# Interface mutations in a minibinder against a winged helix-turn-helix regulator

The binder covers a mostly helical surface of a winged helix-turn-helix transcriptional regulator from Streptomyces atriruber, where a tryptophan, leucines and prolines lie among acidic side chains. All structures here are computational predictions, and all outcomes are calculated from the modelled interface rather than measured.

Target sequence: MTRSRAQDPNVCGVTAAIAVIDGKWKTALLWPLESGPCRPGEMLRLLPGLTEKVLTQALREMEADGLVHREVYDVRPLKTVYSLTDFGRDLCAALAPLSDWGHRRLDRMAEDRDESSSRTAS

Starting binder sequence (86 residues): SGIALRRADRVLSSLLADPDPDAASYLFEMGQIARRASREEKRRILERIKERLKEAEGKPEARAIIESMIAMFERELAAEEAREAQ

Predicted starting complex, target first:
Amino acid sequence: MTRSRAQDPNVCGVTAAIAVIDGKWKTALLWPLESGPCRPGEMLRLLPGLTEKVLTQALREMEADGLVHREVYDVRPLKTVYSLTDFGRDLCAALAPLSDWGHRRLDRMAEDRDESSSRTAS
Amino acid sequence: SGIALRRADRVLSSLLADPDPDAASYLFEMGQIARRASREEKRRILERIKERLKEAEGKPEARAIIESMIAMFERELAAEEAREAQ
């Protein structure tokens, strides 16, 4: 038994959401996709260190999770474009308040560090 | 307000101080800031990122991530201008 049922991504909504963003590049890919439809070559150019193999796997997983839609245009040469689904945009919107909370936590940590320094200096 | 700019500066400072930065993590964090920023805030952040790029001298991994941030903000601002022109 590696996980309690309360932490199972098929039972716990928070755990399910974390599992969807559990991938080094998935969350970074949300940024270019949110700006508009994006070709794989563009994503590779925008994200340093991302390889074609890793990108292909990440996009496949995001498509399986319903976050992205792959459109293939019947032109020469063949053109593939990825875009966020409505569900993918919902995920992006859900991450914003969590990020806001995290930034407030970082502000408190910085204030605590500054107060310690001020007390020592006075 | 300067909240978006302050948060972007924090991300940049953390990145520049990181001896082994994870590009995906920093790009995700900056992306969340960009998503909440107004167009004018995005322009101010982009100017600040360009100003601080010189701080990445001798830090090729951090420099690449900062250049990616620049490209992302430029792409977003261009997309917003195109939508307005319709």

Mutations are always in the binder. Each mutant is built from, and compared with, the best design so far, called the template.

## S68Q

S68, in binder helix 4, hydrogen-bonds to the backbone of target L46 and rests against P48. For this binder, S68Q is predicted to hinder binding severely. The mutant cannot be placed reliably on the target, so its contacts are unknown. Glutamine may be too long for a site so close to the target backbone, and serine is retained.

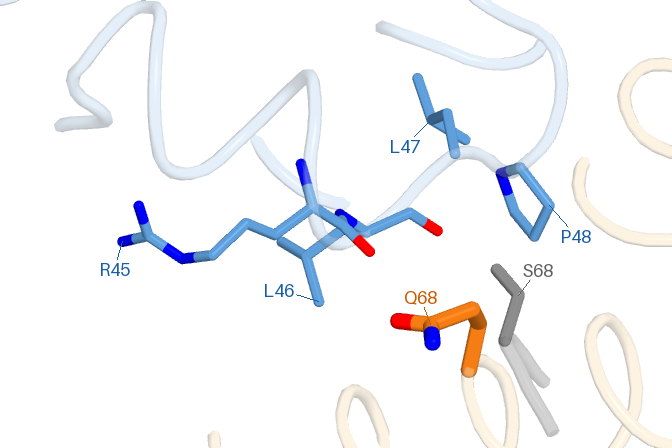
S68Q beside target L46, L47 and P48, with the old side chain in gray, the new in orange and target residues in blue. Dashes in these pictures mark polar contacts in a single prediction; some don't hold up in repeat predictions, and the text doesn't count them.

## A64V, M72F and R75W

Along helix 4, A64 touches target P48, and M72 lies against target W31, P32, L46 and L47. R75 pairs with target E42 and hydrogen-bonds to the backbone of P32 and P37. Together, A64V, M72F and R75W greatly worsen predicted binding and are dropped. V64 and F72 keep the old partners, whereas W75 exchanges its predecessor's polar bonds for packing on target P32, S35, C38 and L46. That exchange is a plausible cause, although crowding by the larger side chains may contribute.

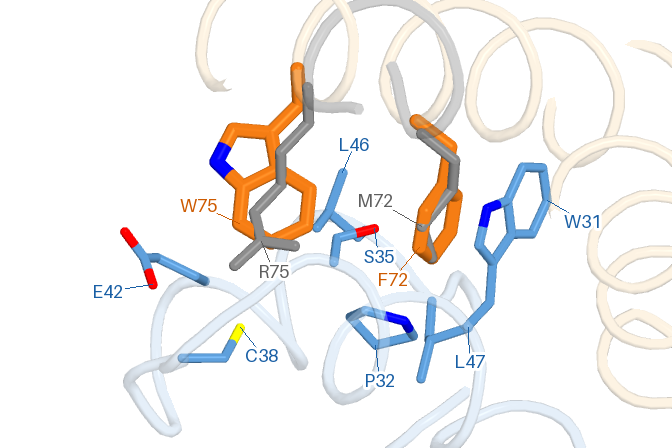
R75W and M72F with target W31, P32, E42 and L46.

## R7M, D22R and R36P

R7 (helix 1) and R36 (helix 2) form salt bridges with target D100 and touch H103 and A96, respectively. Binder loop residue D22 pairs with target K24. With R7M, D22R and R36P, the modelled binder appears to bind about as tightly, and the template stands. M7 still touches H103, P36 has no lasting contact, and R22 brings a positive charge near K24. These salt bridges therefore seem to add little.

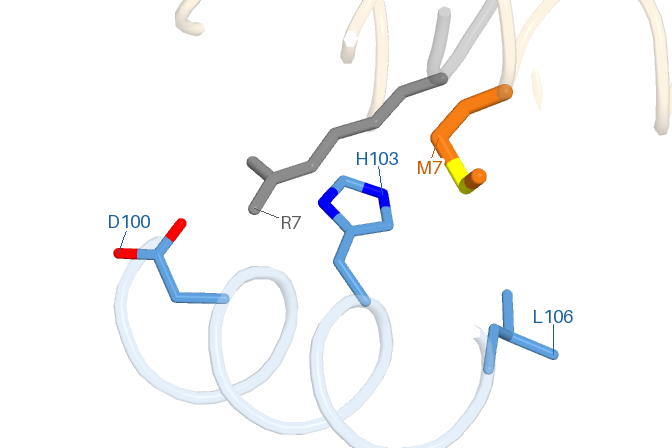
R7M with target D100, H103 and L106.

## A34F

A34, in helix 2, sits against target W31. If the binder carries A34F, it is expected to bind less strongly, so alanine stays. F34 still meets W31, and binder L27 now does too, but binder E76 loses its hydrogen bond to that tryptophan. The bulky ring probably disturbs a close fit that a methyl group allows.

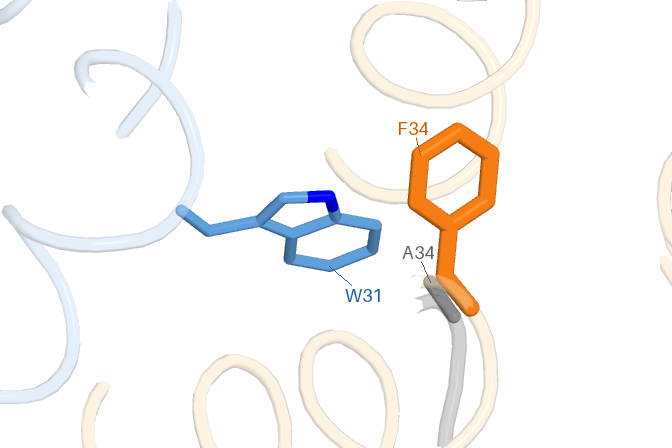
A34F with target W31.

## M30W

M30, a turn earlier in helix 2, also lies against target W31. For this binder, M30W hinders computed binding and is not kept. W30 preserves the contact, but the binder loses others: R7 with target D100, F28 with target L95, and the packing of R35 on target E34. A rigid indole in place of flexible methionine may shift how the binder sits.

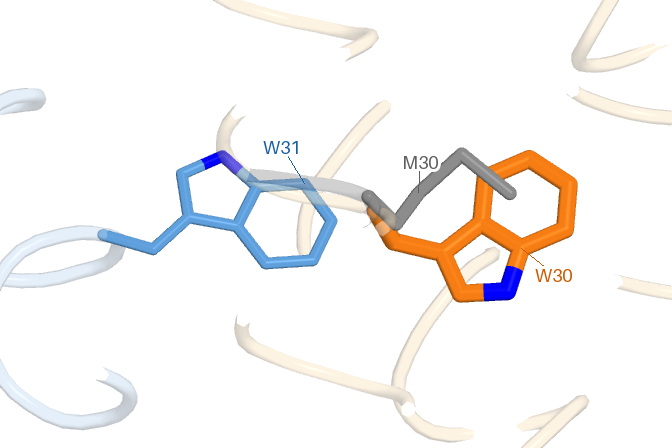
M30W with target W31.

## R35M and R75E

R35, in helix 2, pairs with target E34, touches C92 and A93, and hydrogen-bonds to the C92 backbone. R75 bonds to target E42 and the nearby backbone. Combining R35M with R75E tends to worsen predicted binding, and the template is unchanged. M35 merely packs against target L30 and E34, and E75 against target L46. Removing positive charge opposite these glutamates is a likely cost, but the share of each mutation is unknown.

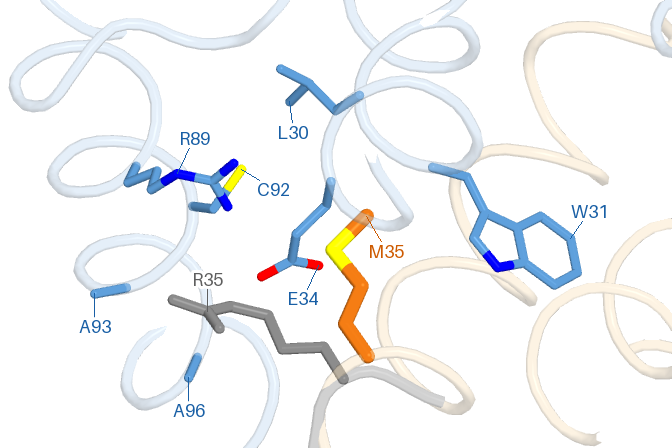
R35M with target L30, E34, C92 and A93.

## A24L, M30Y and A71V

In helix 2, A24 contacts target K24 and W25, and M30 contacts target W31. A71, in helix 4, only grazes target L46. With A24L, M30Y and A71V, the modelled binder appears to bind far less tightly, and the mutant is set aside. L24 additionally reaches target A28, Y30 stays on W31 and V71 settles against L46, while binder F28, R35 and R36 each lose some packing. The added bulk may lever helix 2 out of position.

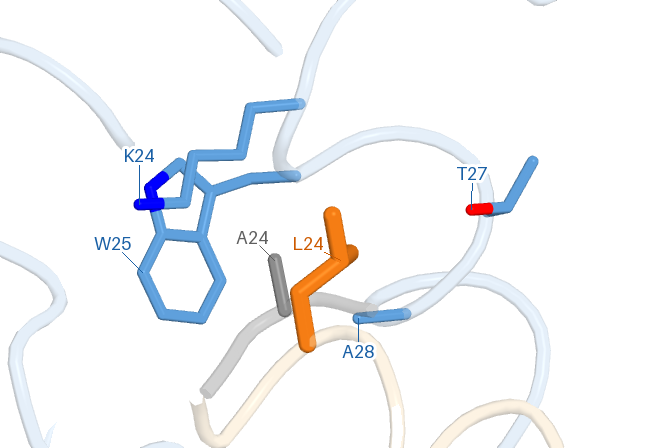
A24L with target K24, W25, T27 and A28.

## L27N, A34L and R36K

In helix 2, L27 touches target L47, A34 touches target W31, and R36 meets target A96 and D100. If the binder carries L27N, A34L and R36K, it is expected to bind much less strongly, so none is adopted. N27 stays on L47 and hydrogen-bonds to the backbone of target L46, but L34 and K36 find no stable partner, and binder M30 leaves W31. The new bond probably cannot make up for the lost packing around the tryptophan.

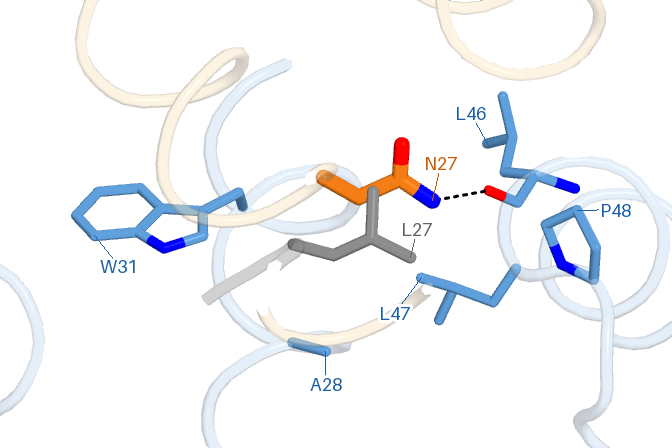
L27N with target W31, L46, L47 and P48.

## M69L

M69, in helix 4, makes only glancing contact with target W31. For this binder, M69L is predicted to help binding, and the mutant becomes the template. L69 now packs against W31 and binder A23 reaches target P48, although binder R36 and M72 lose touch with target A96 and L47, respectively. Branched, less flexible leucine seems to fit the indole better than methionine does, without adding bulk.

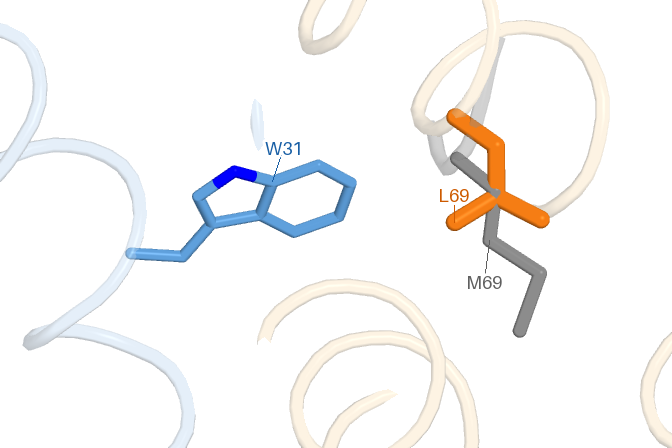
M69L with target W31.

## R7T

R7 pairs with target D100 and leans on H103. Taken alone, R7T tends to leave predicted binding much as it is, and the template keeps arginine. T7 retains the H103 contact without the salt bridge, which again suggests that this charge pair is dispensable, perhaps because water competes for it.

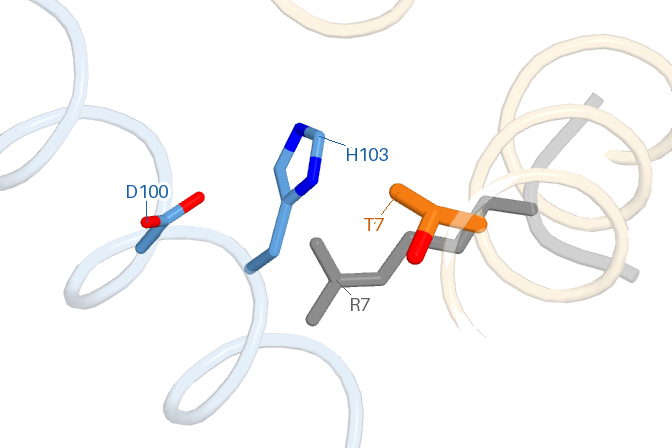
R7T with target D100 and H103.

## R10Q, A34I and R75P

R10, in helix 1, pairs with target D107. A34 touches target W31, and R75 bonds to target E42 and the backbone of P32 and P37. With R10Q, A34I and R75P, the modelled binder appears to bind far less tightly, and the template stands. Q10 and P75 disengage from the target, and although I34 touches W31, binder M30 no longer does. Lost polar bonds, crowding at W31 and a proline within helix 4 could all contribute.

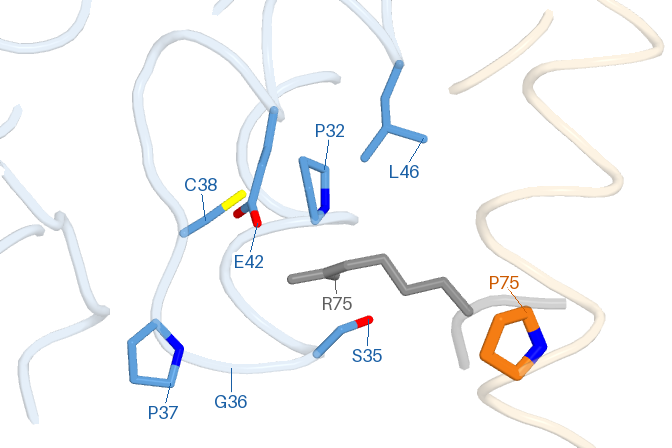
R75P with target P32, S35, P37 and E42.

## Q32M and E76T

Q32, in helix 2, rests on target S99, and E76, in helix 4, hydrogen-bonds to target W31. If the binder carries Q32M and E76T, it is expected to bind more strongly, and both join M69L in the template. M32 reaches target L95 as well as S99, T76 keeps the W31 bond, and binder R75 gains hydrogen bonds to target S35 and the G36 backbone. Binder E29 and L69 lose their contacts with target H103 and W31, respectively. The gain may come from nonpolar packing on L95, from removing a negative charge near an acidic surface, or from both.

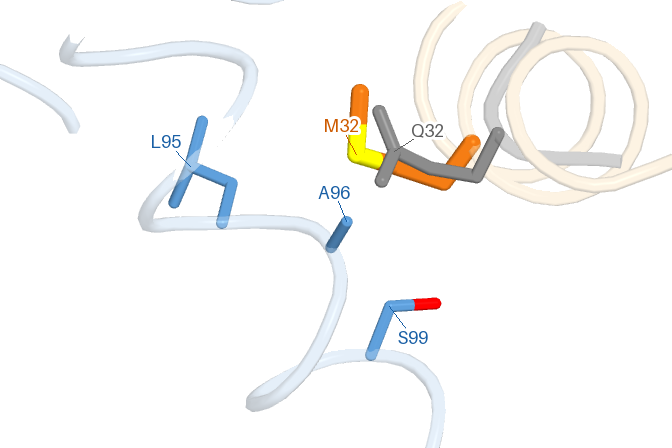
Q32M with target L95, A96 and S99.

## R7N and M72L

R7 contacts target D100 and H103, and M72 sits among target W31, P32 and L46. For this binder, R7N with M72L is roughly binding-neutral in the prediction, and the pair is not adopted. N7 keeps only H103, while L72 has the same partners as methionine. The site at position 72 apparently accepts either aliphatic side chain.

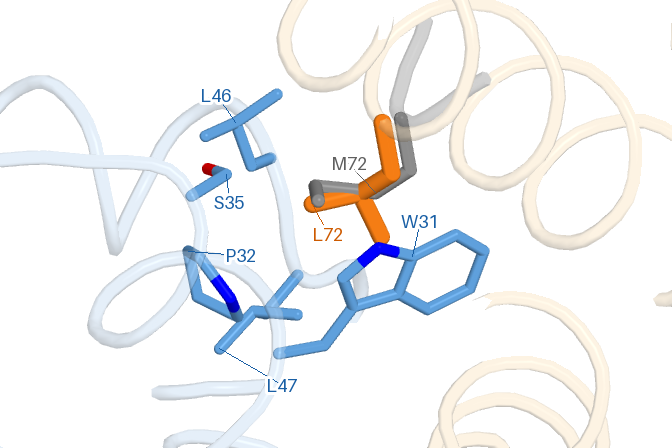
M72L with target W31, P32 and L46.

## R7N and R35H

R7 again starts on target D100 and H103, while R35 pairs with target E34 and touches C92 and A93. The combination of R7N and R35H tends to leave computed binding alone, so the template is unchanged. N7 remains on H103, and H35 hydrogen-bonds to E34 while touching target C92 and A96. A hydrogen bond to E34 may be an adequate substitute for the salt bridge.

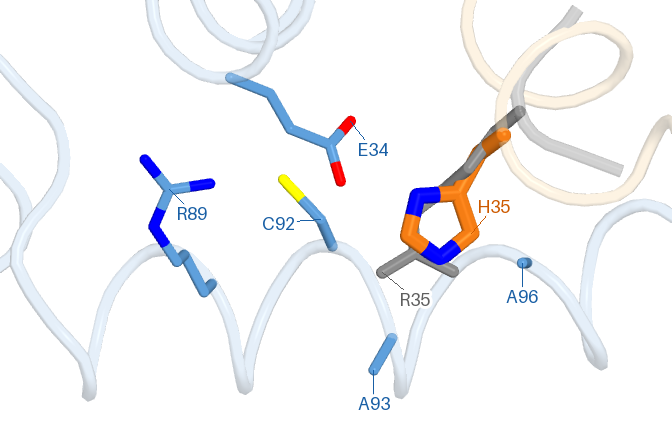
R35H with target E34, C92, A93 and A96.

## E29D, R36A and M72L

E29, in helix 2, has no consistent target partner in this template. R36 meets target A96 and D100, and M72 meets target W31, P32 and L46. With E29D, R36A and M72L, the modelled binder appears to bind more tightly, and all three enter the template. D29 hydrogen-bonds to target H103, A36 gives up the arginine's contacts, L72 keeps those of methionine, and binder L69 returns to W31. The shorter aspartate may hold its carboxylate more steadily against the histidine, but no mutant tests it alone.

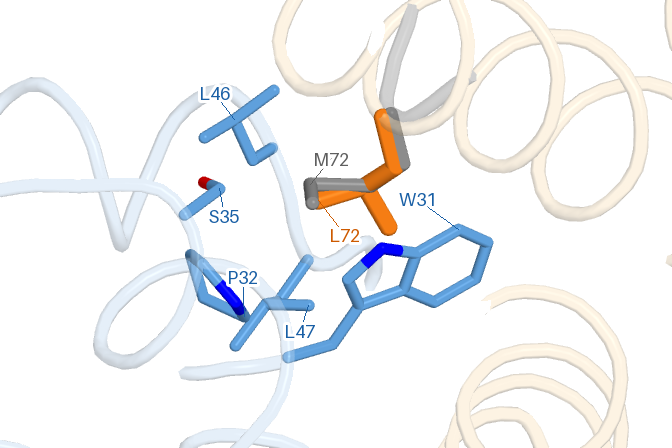
M72L with target W31, P32, S35, L46 and L47.

## R7H, R10F and F28I

R7 contacts target D100 and H103, and R10 contacts target L106 and D107. F28, in helix 2, spans target T27 and L95. If the binder carries R7H, R10F and F28I, it is expected to bind less strongly, so the template stands. H7 hydrogen-bonds to H103, F10 only brushes L106, and I28 lies against target K24, T27 and A28 without reaching L95. Since position 7 tolerates other replacements, the lost D107 and L95 contacts are the likelier causes.

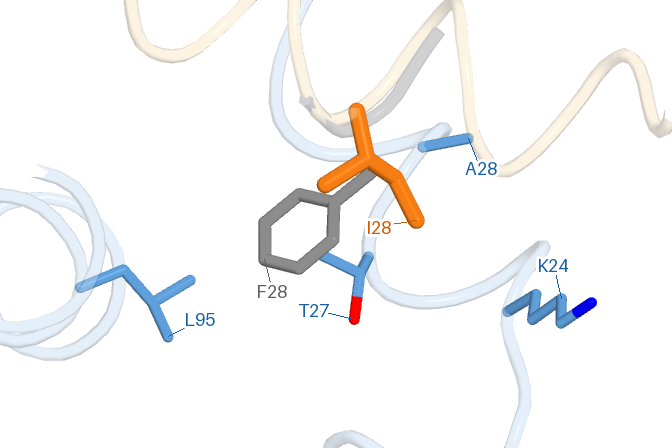
F28I with target K24, T27, A28 and L95.

## I33L

I33, in helix 2, lies against target H103. For this binder, I33L is predicted to be about binding-neutral, and isoleucine stays. L33 makes the same contact, suggesting that either branching pattern fits. Binder R7 gains a salt bridge with target D107, and R10 a hydrogen bond to the H103 backbone, without evident benefit.

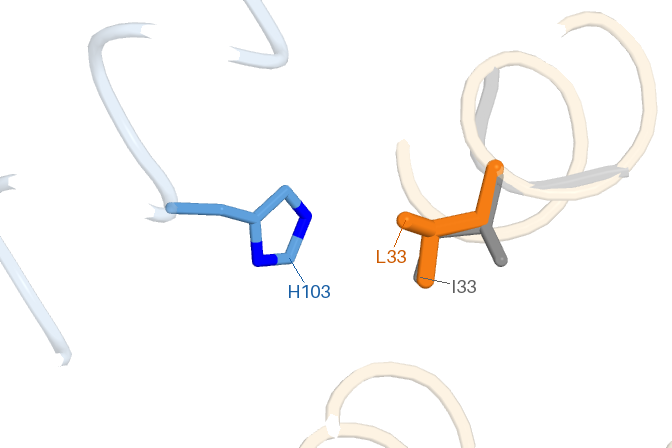
I33L with target H103.

## F73E

F73, in helix 4, rests against target W31. The mutation F73E tends to leave predicted binding about where it is, and is not carried forward. E73 still touches W31, binder A34 no longer does, and the hydrogen bond to target S35 passes from binder R75 to T76. The contacts do not clearly explain this tolerance, though the glutamate's methylene groups may supply enough packing.

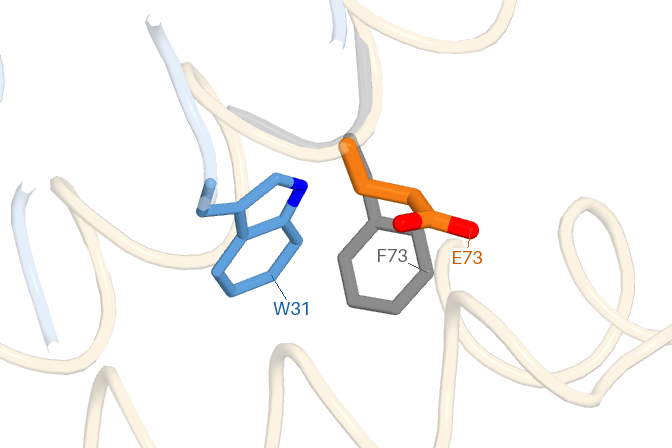
F73E with target W31.

## The final template: E29D, Q32M, R36A, M69L, M72L and E76T

The best design overall carries these six mutations. It is predicted to bind far better than the starting binder, and its interface is modelled with confidence.

Final binder sequence: SGIALRRADRVLSSLLADPDPDAASYLFDMGMIARAASREEKRRILERIKERLKEAEGKPEARAIIESLIALFERTLAAEEAREAQ

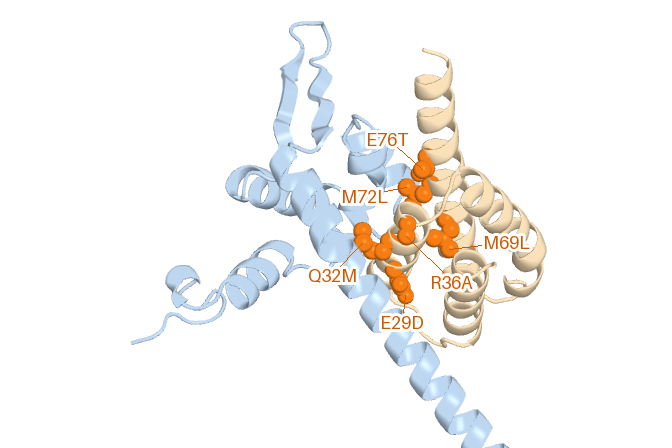
The final complex, with the target in pale blue, the binder in pale orange and side chains that differ from the start as orange spheres.

## What the target wants from a binder

The predictions favor a close fit of binder helices 2 and 4 around target W31, with methionine at 30, alanine at 34, leucine at 69, leucine or methionine at 72, and a hydrogen-bonding residue such as threonine at 76. Of the adopted mutations, only M69L shows its benefit in isolation.

Around this core, the favored binder has a small serine at 68 for the backbone of target L46, and arginine at 75 for target E42 and the neighbouring backbone. Nonpolar side chains at 28 and 32 reach target L95, arginine or histidine at 35 bonds to target E34, and aspartate at 29 meets target H103. Arginine at 10 may also matter. Binder positions 7, 33 and 73 tolerate change, and the salt bridges from 7, 22 and 36 seem expendable.

The predictions disfavor aromatic residues at 30, bulk at 34, glutamine at 68 and loss of the arginine at 75, although the last is seen only alongside other mutations. Larger side chains are best avoided where they gain a local contact at the expense of packing elsewhere along the helix.